Redesigning a minibinder for a DUF2564 protein

The target is a DUF2564 domain-containing protein from Paenibacillaceae: MPNKYDSSLQSQNPISQAQNAVKTARNAVSQAMSHPSDQSVEQAEQSLQHAERAVEQAGLSLNQQPVELAEAMLEEQQNRLSSLLNSEQWEQREE

The starting minibinder is: SLRAEFRRALERAYASGDTKRERMNAGARIFARWYRRFGDSDEAFDELFDVYDEYQDEVERMAQ

Folding the sequences together gives this model.
Amino acid sequence: MPNKYDSSLQSQNPISQAQNAVKTARNAVSQAMSHPSDQSVEQAEQSLQHAERAVEQAGLSLNQQPVELAEAMLEEQQNRLSSLLNSEQWEQREE
Amino acid sequence: SLRAEFRRALERAYASGDTKRERMNAGARIFARWYRRFGDSDEAFDELFDVYDEYQDEVERMAQ
């Protein structure tokens, strides 16, 4: 019902896809940090894998600055999730 | 507001370039600076990214 008029429907180019994938990964990592669970961490990990592939594909294209930006944002999200997975609270959740 | 200020900065980046490539690079430079200042706040990041995504789509349509 809602969602039919999204001006971003033409986001088929690799740079836009990479930056959107990184945004999706950032949101998933933030969700995992706010509400840690096996499911939210799995979603964050899968989103990061997708973003990494999208950033790699964008690196084959025209503009280096947008790609470098996406790479920096991706690396920060990987570090955020790694910090969660190494935290004492996360490890104690397992028992 | 943060969204309005960022949109204004991107509009200046758009106006400063003549080609799709110039506008893509200028937009990325502007977003990188604002990301560096506001990247730790998820709410601010989401608003900035929404505006940036619209900018990217508009610049990509130039090739059409």

All structures and binding effects described here are computed predictions, and none has been measured.

Which way does S41Y/F45Q/D57Q shift affinity? In the starting binder, our first parent, F45 on helix 3 rests against target K23, R26 and M73, while S41 and D57 only graze target R26 and S16, respectively. Predicted affinity drops, and the design has no reliable placement on the target. Losing a nonpolar surface at position 45 may contribute, but the substitutions cannot be judged separately. The parent stays.

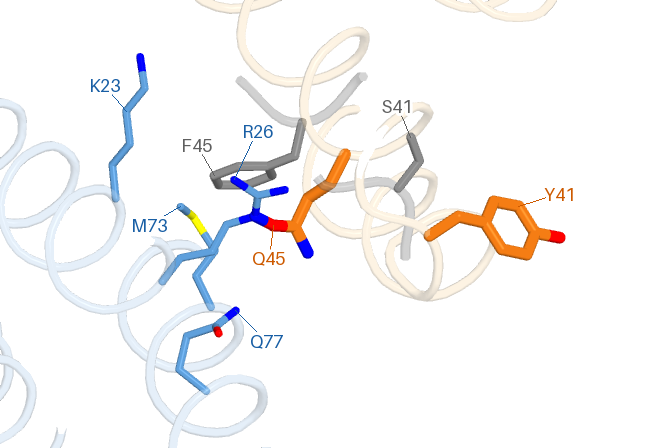
F45Q and S41Y, with old side chains in gray, new ones in orange, and target K23, R26, M73 and Q77 in blue. Only one of the repeated predictions is pictured each time, with dashes for its possible hydrogen bonds; the description keeps to bonds found in a majority of the models.

Is D42G/F45I/R61L a gain or a loss? Besides changing F45, it replaces binder D42, which forms a salt bridge with target R26 and a hydrogen bond with S30, and binder R61, which has no lasting contact. The prediction is a loss, with no clear binding arrangement. Removing the charge that pairs with target R26 is one plausible cause, and glycine may also loosen the helix.

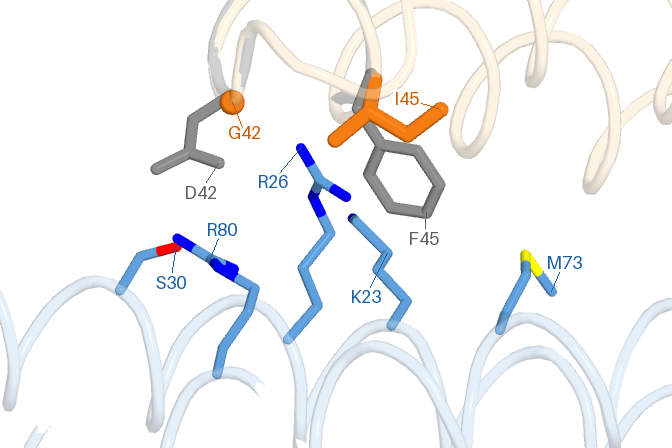
F45I and D42G, overlaid on the parent's pose near target K23, R26, S30 and M73.

How does F49I compare with the parent, whose F49 ring lies against target Q19, N20 and K23? It falls short in predicted affinity, and its position on the target becomes uncertain. Isoleucine is also hydrophobic, but it is shorter and branches close to the backbone, so reach and shape probably matter here.

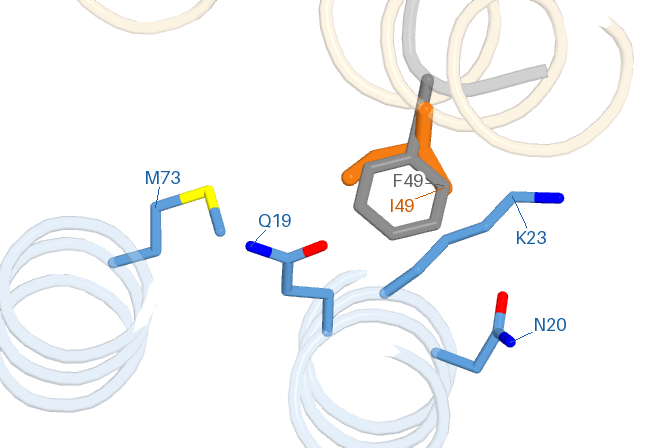
F49I, overlaid on the parent's pose beside target Q19, N20, K23 and M73.

Does N25W/A28F/R61T compromise binding? On binder helix 2, N25 touches target Q65 and A28 nestles against target Q65 and P66, while binder R61 has no regular partner. Yes, binding is predicted to suffer, and no well-defined complex emerges. Large aromatic side chains may not fit where this helix approaches the target, though neither is tested alone.

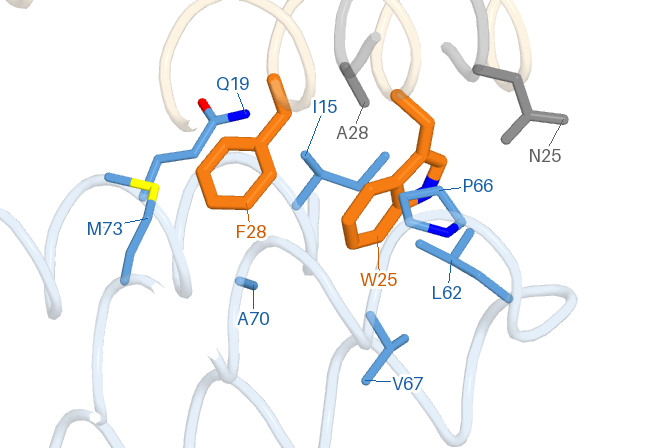
N25W and A28F, with target residues including L62, P66, V67 and A70.

What is the impact of R21N, which replaces a helix 2 arginine that only brushes target L62 and N63? The predicted impact is strongly positive, and this design becomes the parent. Binder N21 makes only glancing contact with target N63, so the contacts do not explain so large a gain. A short, neutral side chain may simply be easier to accommodate here than a long, charged one.

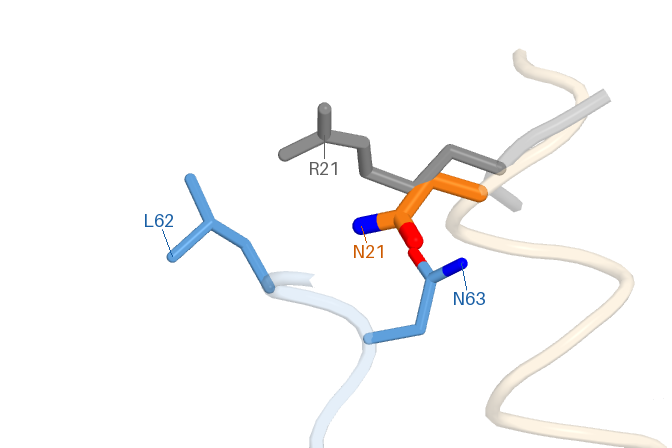
R21N beside target L62 and N63.

Does F49M/D57A/E60D make a weaker binder? In the parent, F49 covers target Q19, N20 and K23, D57 skims target S16, and E60 touches and hydrogen bonds to target N13. Yes, it is predicted to be weaker, and the parent stays. M49 keeps target Q19 and K23 but loses N20, A57 grazes target Q10, and D60 retains the bond to target N13. Binder Y52 also loses its hydrogen bond to target Q19. Several small losses may be adding up.

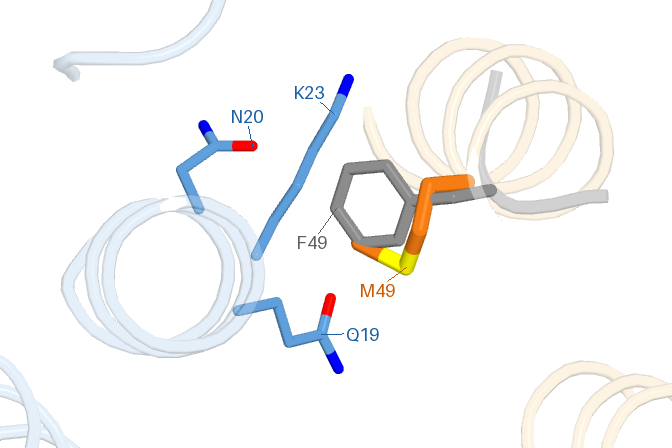
F49M with target Q19, N20 and K23.

In which direction does D53I move affinity, given that binder D53 lightly touches target S16 and N20? Predicted affinity moves downward, so the design is set aside. I53 only just reaches target Q19 and N20, although binder Q56 gains a hydrogen bond to target S16. In this parent, the isoleucine may bury too little surface to justify its polar surroundings.

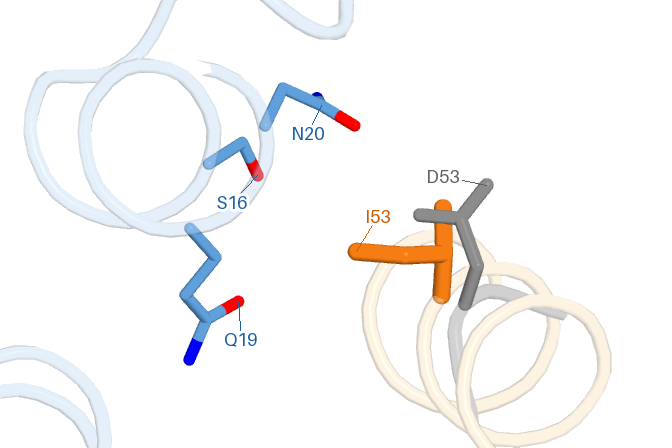
D53I near target S16, Q19 and N20.

Would you call R29E/F45M/Q56I a gain or a loss? Binder R29 leans on target Q65, F45 on target K23, R26 and M73, and Q56 hydrogen bonds to target Q19. It is a large predicted gain, and all three substitutions enter the parent.

E29 now hardly meets target Q65, M45 rests on target R26, and I56 lies against target S16 and Q19. Binder F49 trades target Q19 and N20 for the more hydrophobic V22 and M73, which may suit its ring better. The gain comes even though binder Y52 loses its bond to target Q19 and binder D40 approaches the like-charged target E76. No single substitution can take the credit.

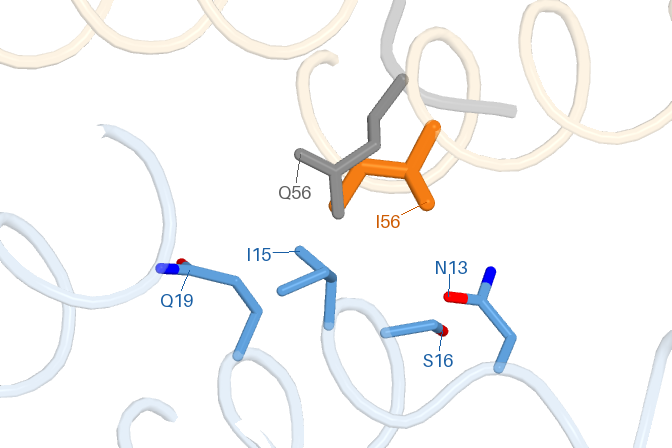
Q56I among target N13, I15, S16 and Q19.

How does A28S/D53I/E60D measure up? The parent's A28 sits against target Q65 and P66, its D53 now hydrogen bonds to target S16, and its E60 touches target N13. The design outperforms the parent in predicted affinity and replaces it.

S28 hydrogen bonds to target Q65 while staying against P66, I53 settles onto target Q19 and N20, and D60 hydrogen bonds to target N13. Elsewhere, binder E29 gains a bond to target Q65, binder A32 meets target L69, and binder D40 no longer sits close to target E76. Better hydrogen bonding may be responsible. Both D53I and E60D appeared in earlier losing designs, so their effects may depend on the surrounding sequence.

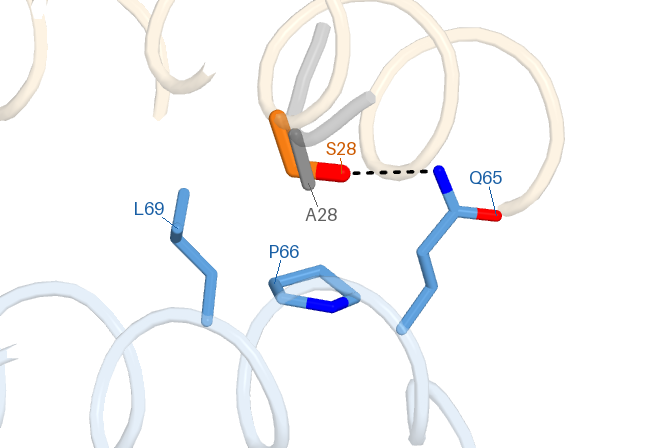
A28S with target Q65, P66 and L69.

Does M45A, which trims a side chain resting on target R26, compromise binding? No, predicted binding is intact, though with no clear gain the parent stays. A45 still touches target R26, and binder Y35 switches its hydrogen bond from target E76 to R26. Binder D46 and F49 add packing against target K23 and Q19, respectively. The neighbors seem able to compensate, so bulk at position 45 looks dispensable in this parent.

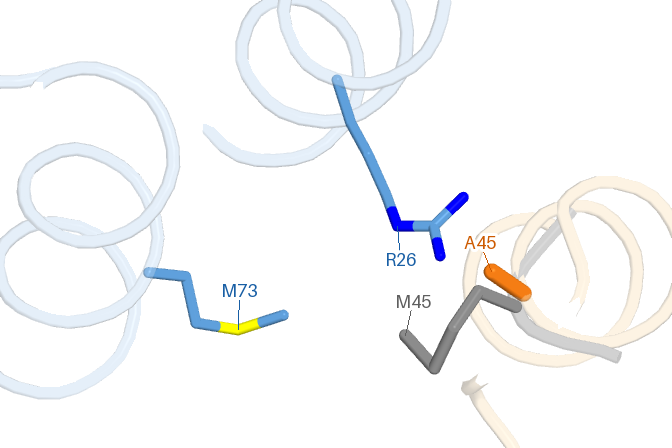
M45A beside target R26 and M73.

How would you describe the impact of R7Q, at a helix 1 position with no persistent target contact? It is predicted to be negligible, and R7 is kept. Q7 also stays out of the interface, which probably explains the result. Binder E29 loses its hydrogen bond to target Q65 at no evident cost.

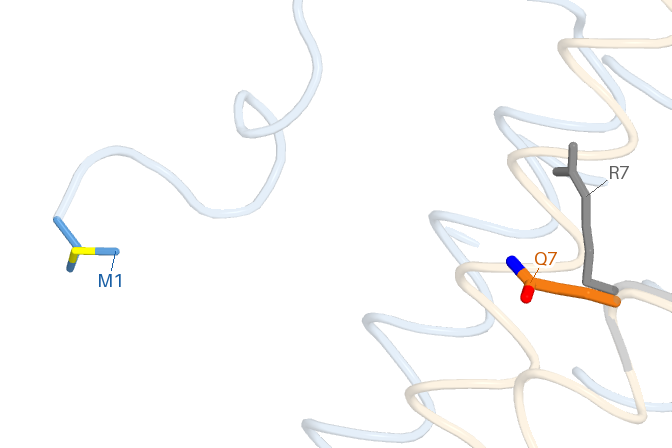
R7Q with target M1.

Does D57R weaken the binder by replacing an aspartate that now hydrogen bonds to target S11 and S16? No, modelled binding is about the same, and the parent stays. R57 merely grazes target S16, while binder N21 gains packing against target N63. The aspartate's bonds may be worth little overall, as is common when water can supply similar ones.

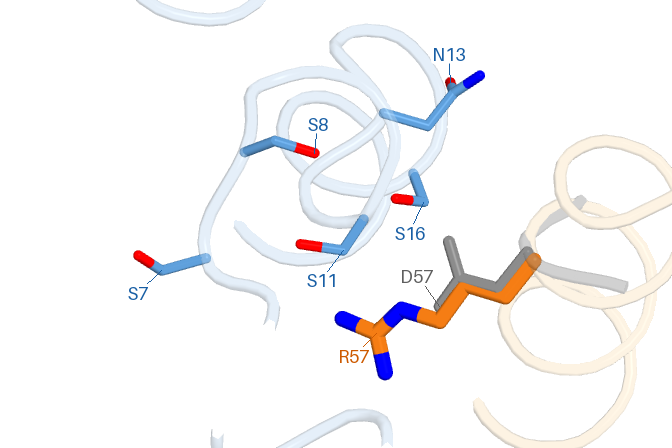
D57R near target S7, S8, S11, N13 and S16.

Which way does S41N shift affinity, at a binder loop position that just brushes target R26? Neither way, according to the prediction, and it is not carried forward. N41 makes the same faint contact, so this peripheral site seems to accept either small polar residue.

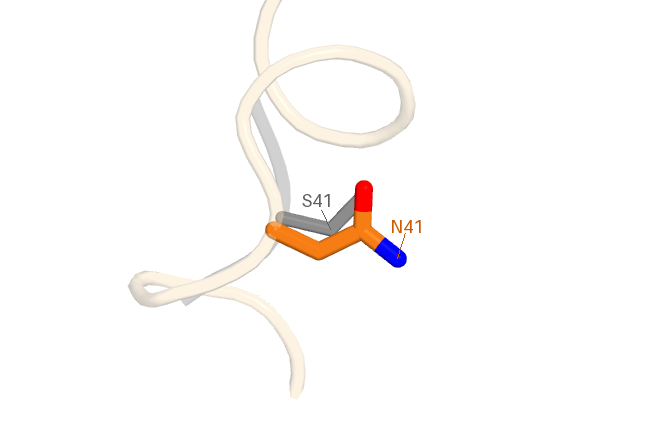
S41N, with no target residue near enough to be drawn.

Is F49M on its own a gain or a loss, now that binder F49 lies against target V22, K23 and M73? It is a predicted wash, and F49 stays. M49 keeps those target partners and adds Q19. Long, flexible methionine can apparently stand in for the ring, whereas isoleucine could not in the starting design. The earlier loss with F49M may therefore reflect its companion substitutions or its different parent.

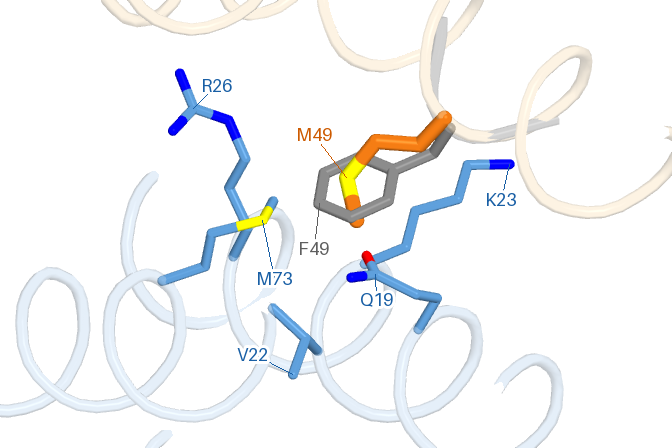
F49M among target Q19, V22, K23, R26 and M73.

How does A32P/D42F/Y52E compare with the parent? Binder A32 touches target L69, D42 pairs with target R26 and bonds to S30, and Y52 rests on target Q19. It falls far short in predicted affinity, with no dependable docking arrangement. Each change is suspect: proline can disrupt helix 2, phenylalanine cannot form the salt bridge, and glutamate swaps an aromatic surface for a charge. Both designs lacking D42 lose, but neither isolates it.

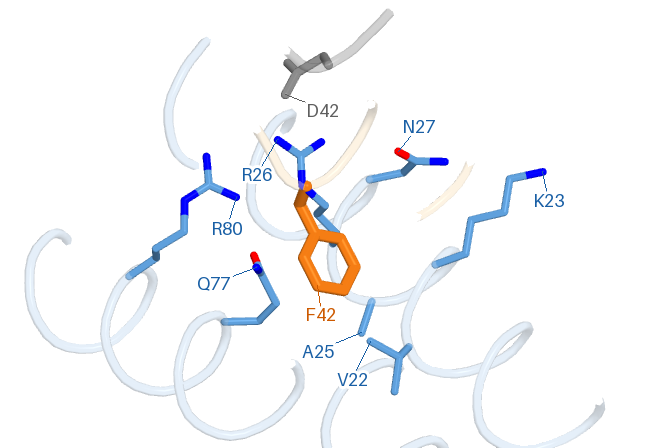
D42F, overlaid on the parent's pose near target K23, R26, N27, Q77 and R80.

Does E58R, a charge reversal at a helix 3 position with no regular target partner, compromise binding? No, computed binding holds level, and the parent is retained. R58 finds no steady partner either, which likely makes its charge unimportant. Binder I56 picks up contact with target Q19 without clear benefit.

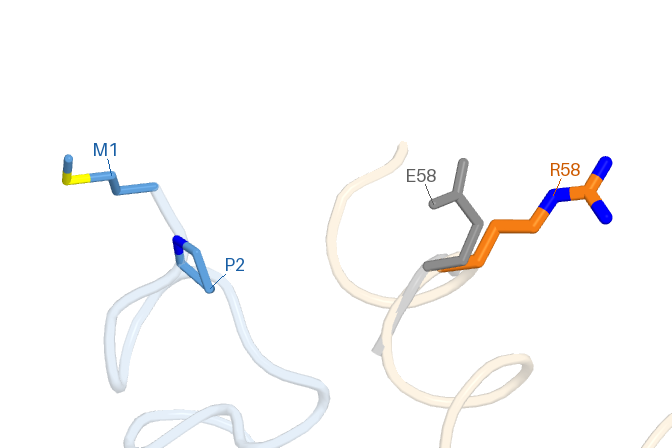
E58R with target M1 and P2.

What is the effect of I56Q, which restores the original glutamine where binder I56 meets target I15 and S16? The expected effect is negligible, and I56 stays. Q56 lies against the same residues, and binder N21 adds packing on target N63. This suggests that isoleucine is not needed to sustain the large gain it arrived with, at least in this parent.

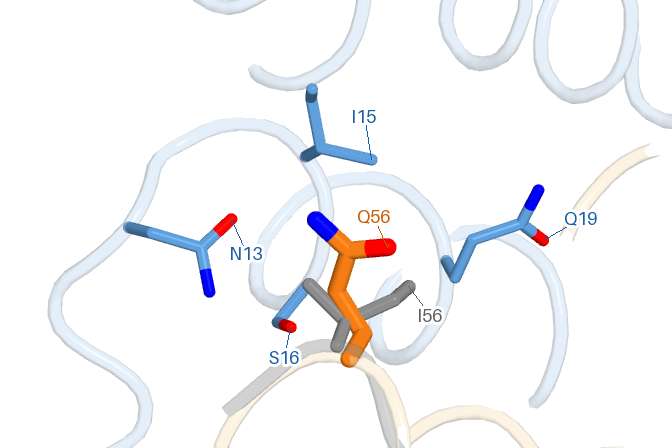
I56Q beside target N13, I15, S16 and Q19.

Does I56N/D60Y/R61L make a weaker binder? In the parent, I56 touches target I15 and S16, D60 bonds to target N13, and R61 has no stable contact. No, predicted binding is essentially unchanged, and the parent stays.

N56 hydrogen bonds to target N13 and S16 while touching I15. Y60 bonds to the backbone of target Q12 and lies along Q12, N13 and P14, and L61 reaches target L9. Binder S28, however, loses its bond to target Q65. The changes may offset one another, or extra contact around this target loop may be worth little.

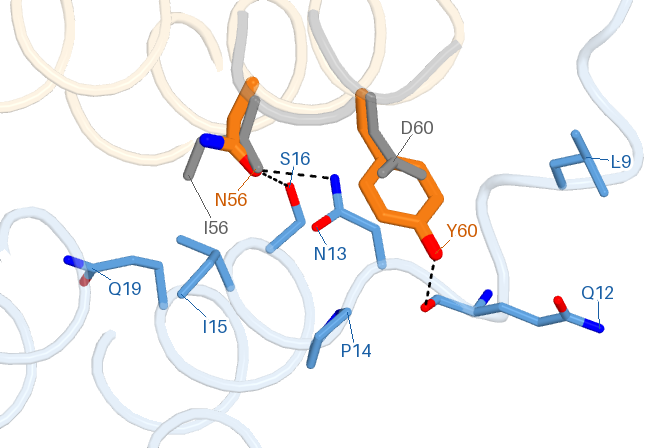
I56N and D60Y with target residues including Q12, N13, P14, I15 and S16.

Which way does E58K move affinity, given that binder E58 has no sustained contact with the target? It is predicted to move in neither direction, so E58 is kept. K58 also stays clear of the interface, consistent with a position that tolerates either charge.

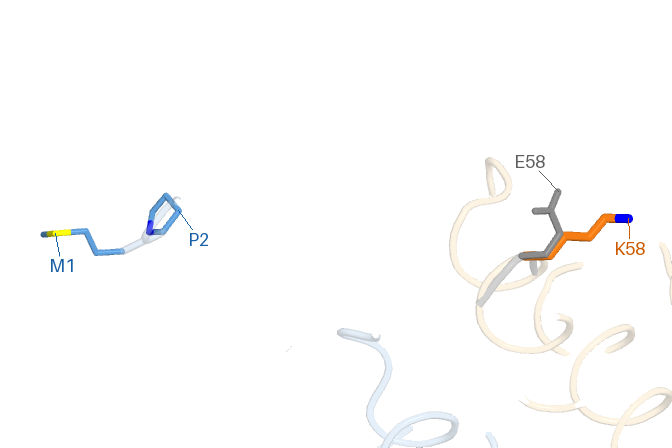
E58K with target M1 and P2.

The best design overall carries R21N/A28S/R29E/F45M/D53I/Q56I/E60D and is predicted to bind far better than the start, in a well-defined complex: SLRAEFRRALERAYASGDTKNERMNAGSEIFARWYRRFGDSDEAMDELFDVYIEYIDEVDRMAQ

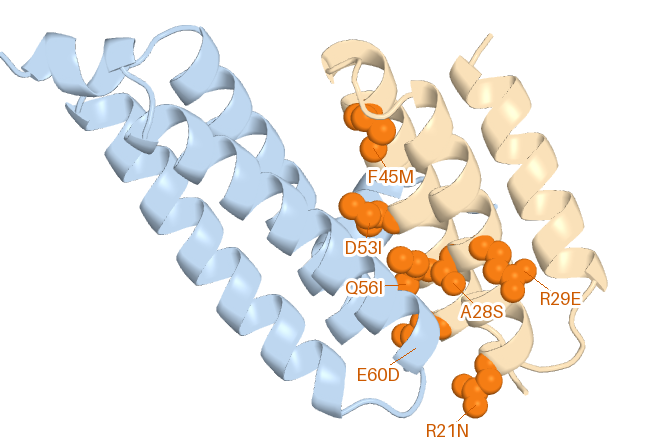
The final complex, with the target in pale blue, the binder in pale orange, and side chains that differ from the start as orange spheres.

The predictions favor a binder that uses helices 2 and 3 to cover a nonpolar patch and meet the polar groups around it. Binder F31, A32 and Y35 cover target L69 and M73, and position 49 does well with phenylalanine or methionine reaching target V22, K23 and M73. Alongside, acidic side chains match the target's positive charges, with binder D42 facing target R26, and binder D46 and D50 facing target K23. Of these positions, only 49 is tested alone.

Near target N63, Q65 and P66, the predictions favor small polar residues: asparagine at binder position 21, the only substitution to give a gain by itself, together with N25 and S28. Positions 45, 56 and 57 touch the target but accept quite different side chains, and positions 7, 41 and 58 appear indifferent to the changes tested alone. The predictions argue against isoleucine at 49 and, on evidence from combined substitutions only, against bulky aromatics at 25 and 28, losing the acid at 42, proline at 32 and glutamate at 52.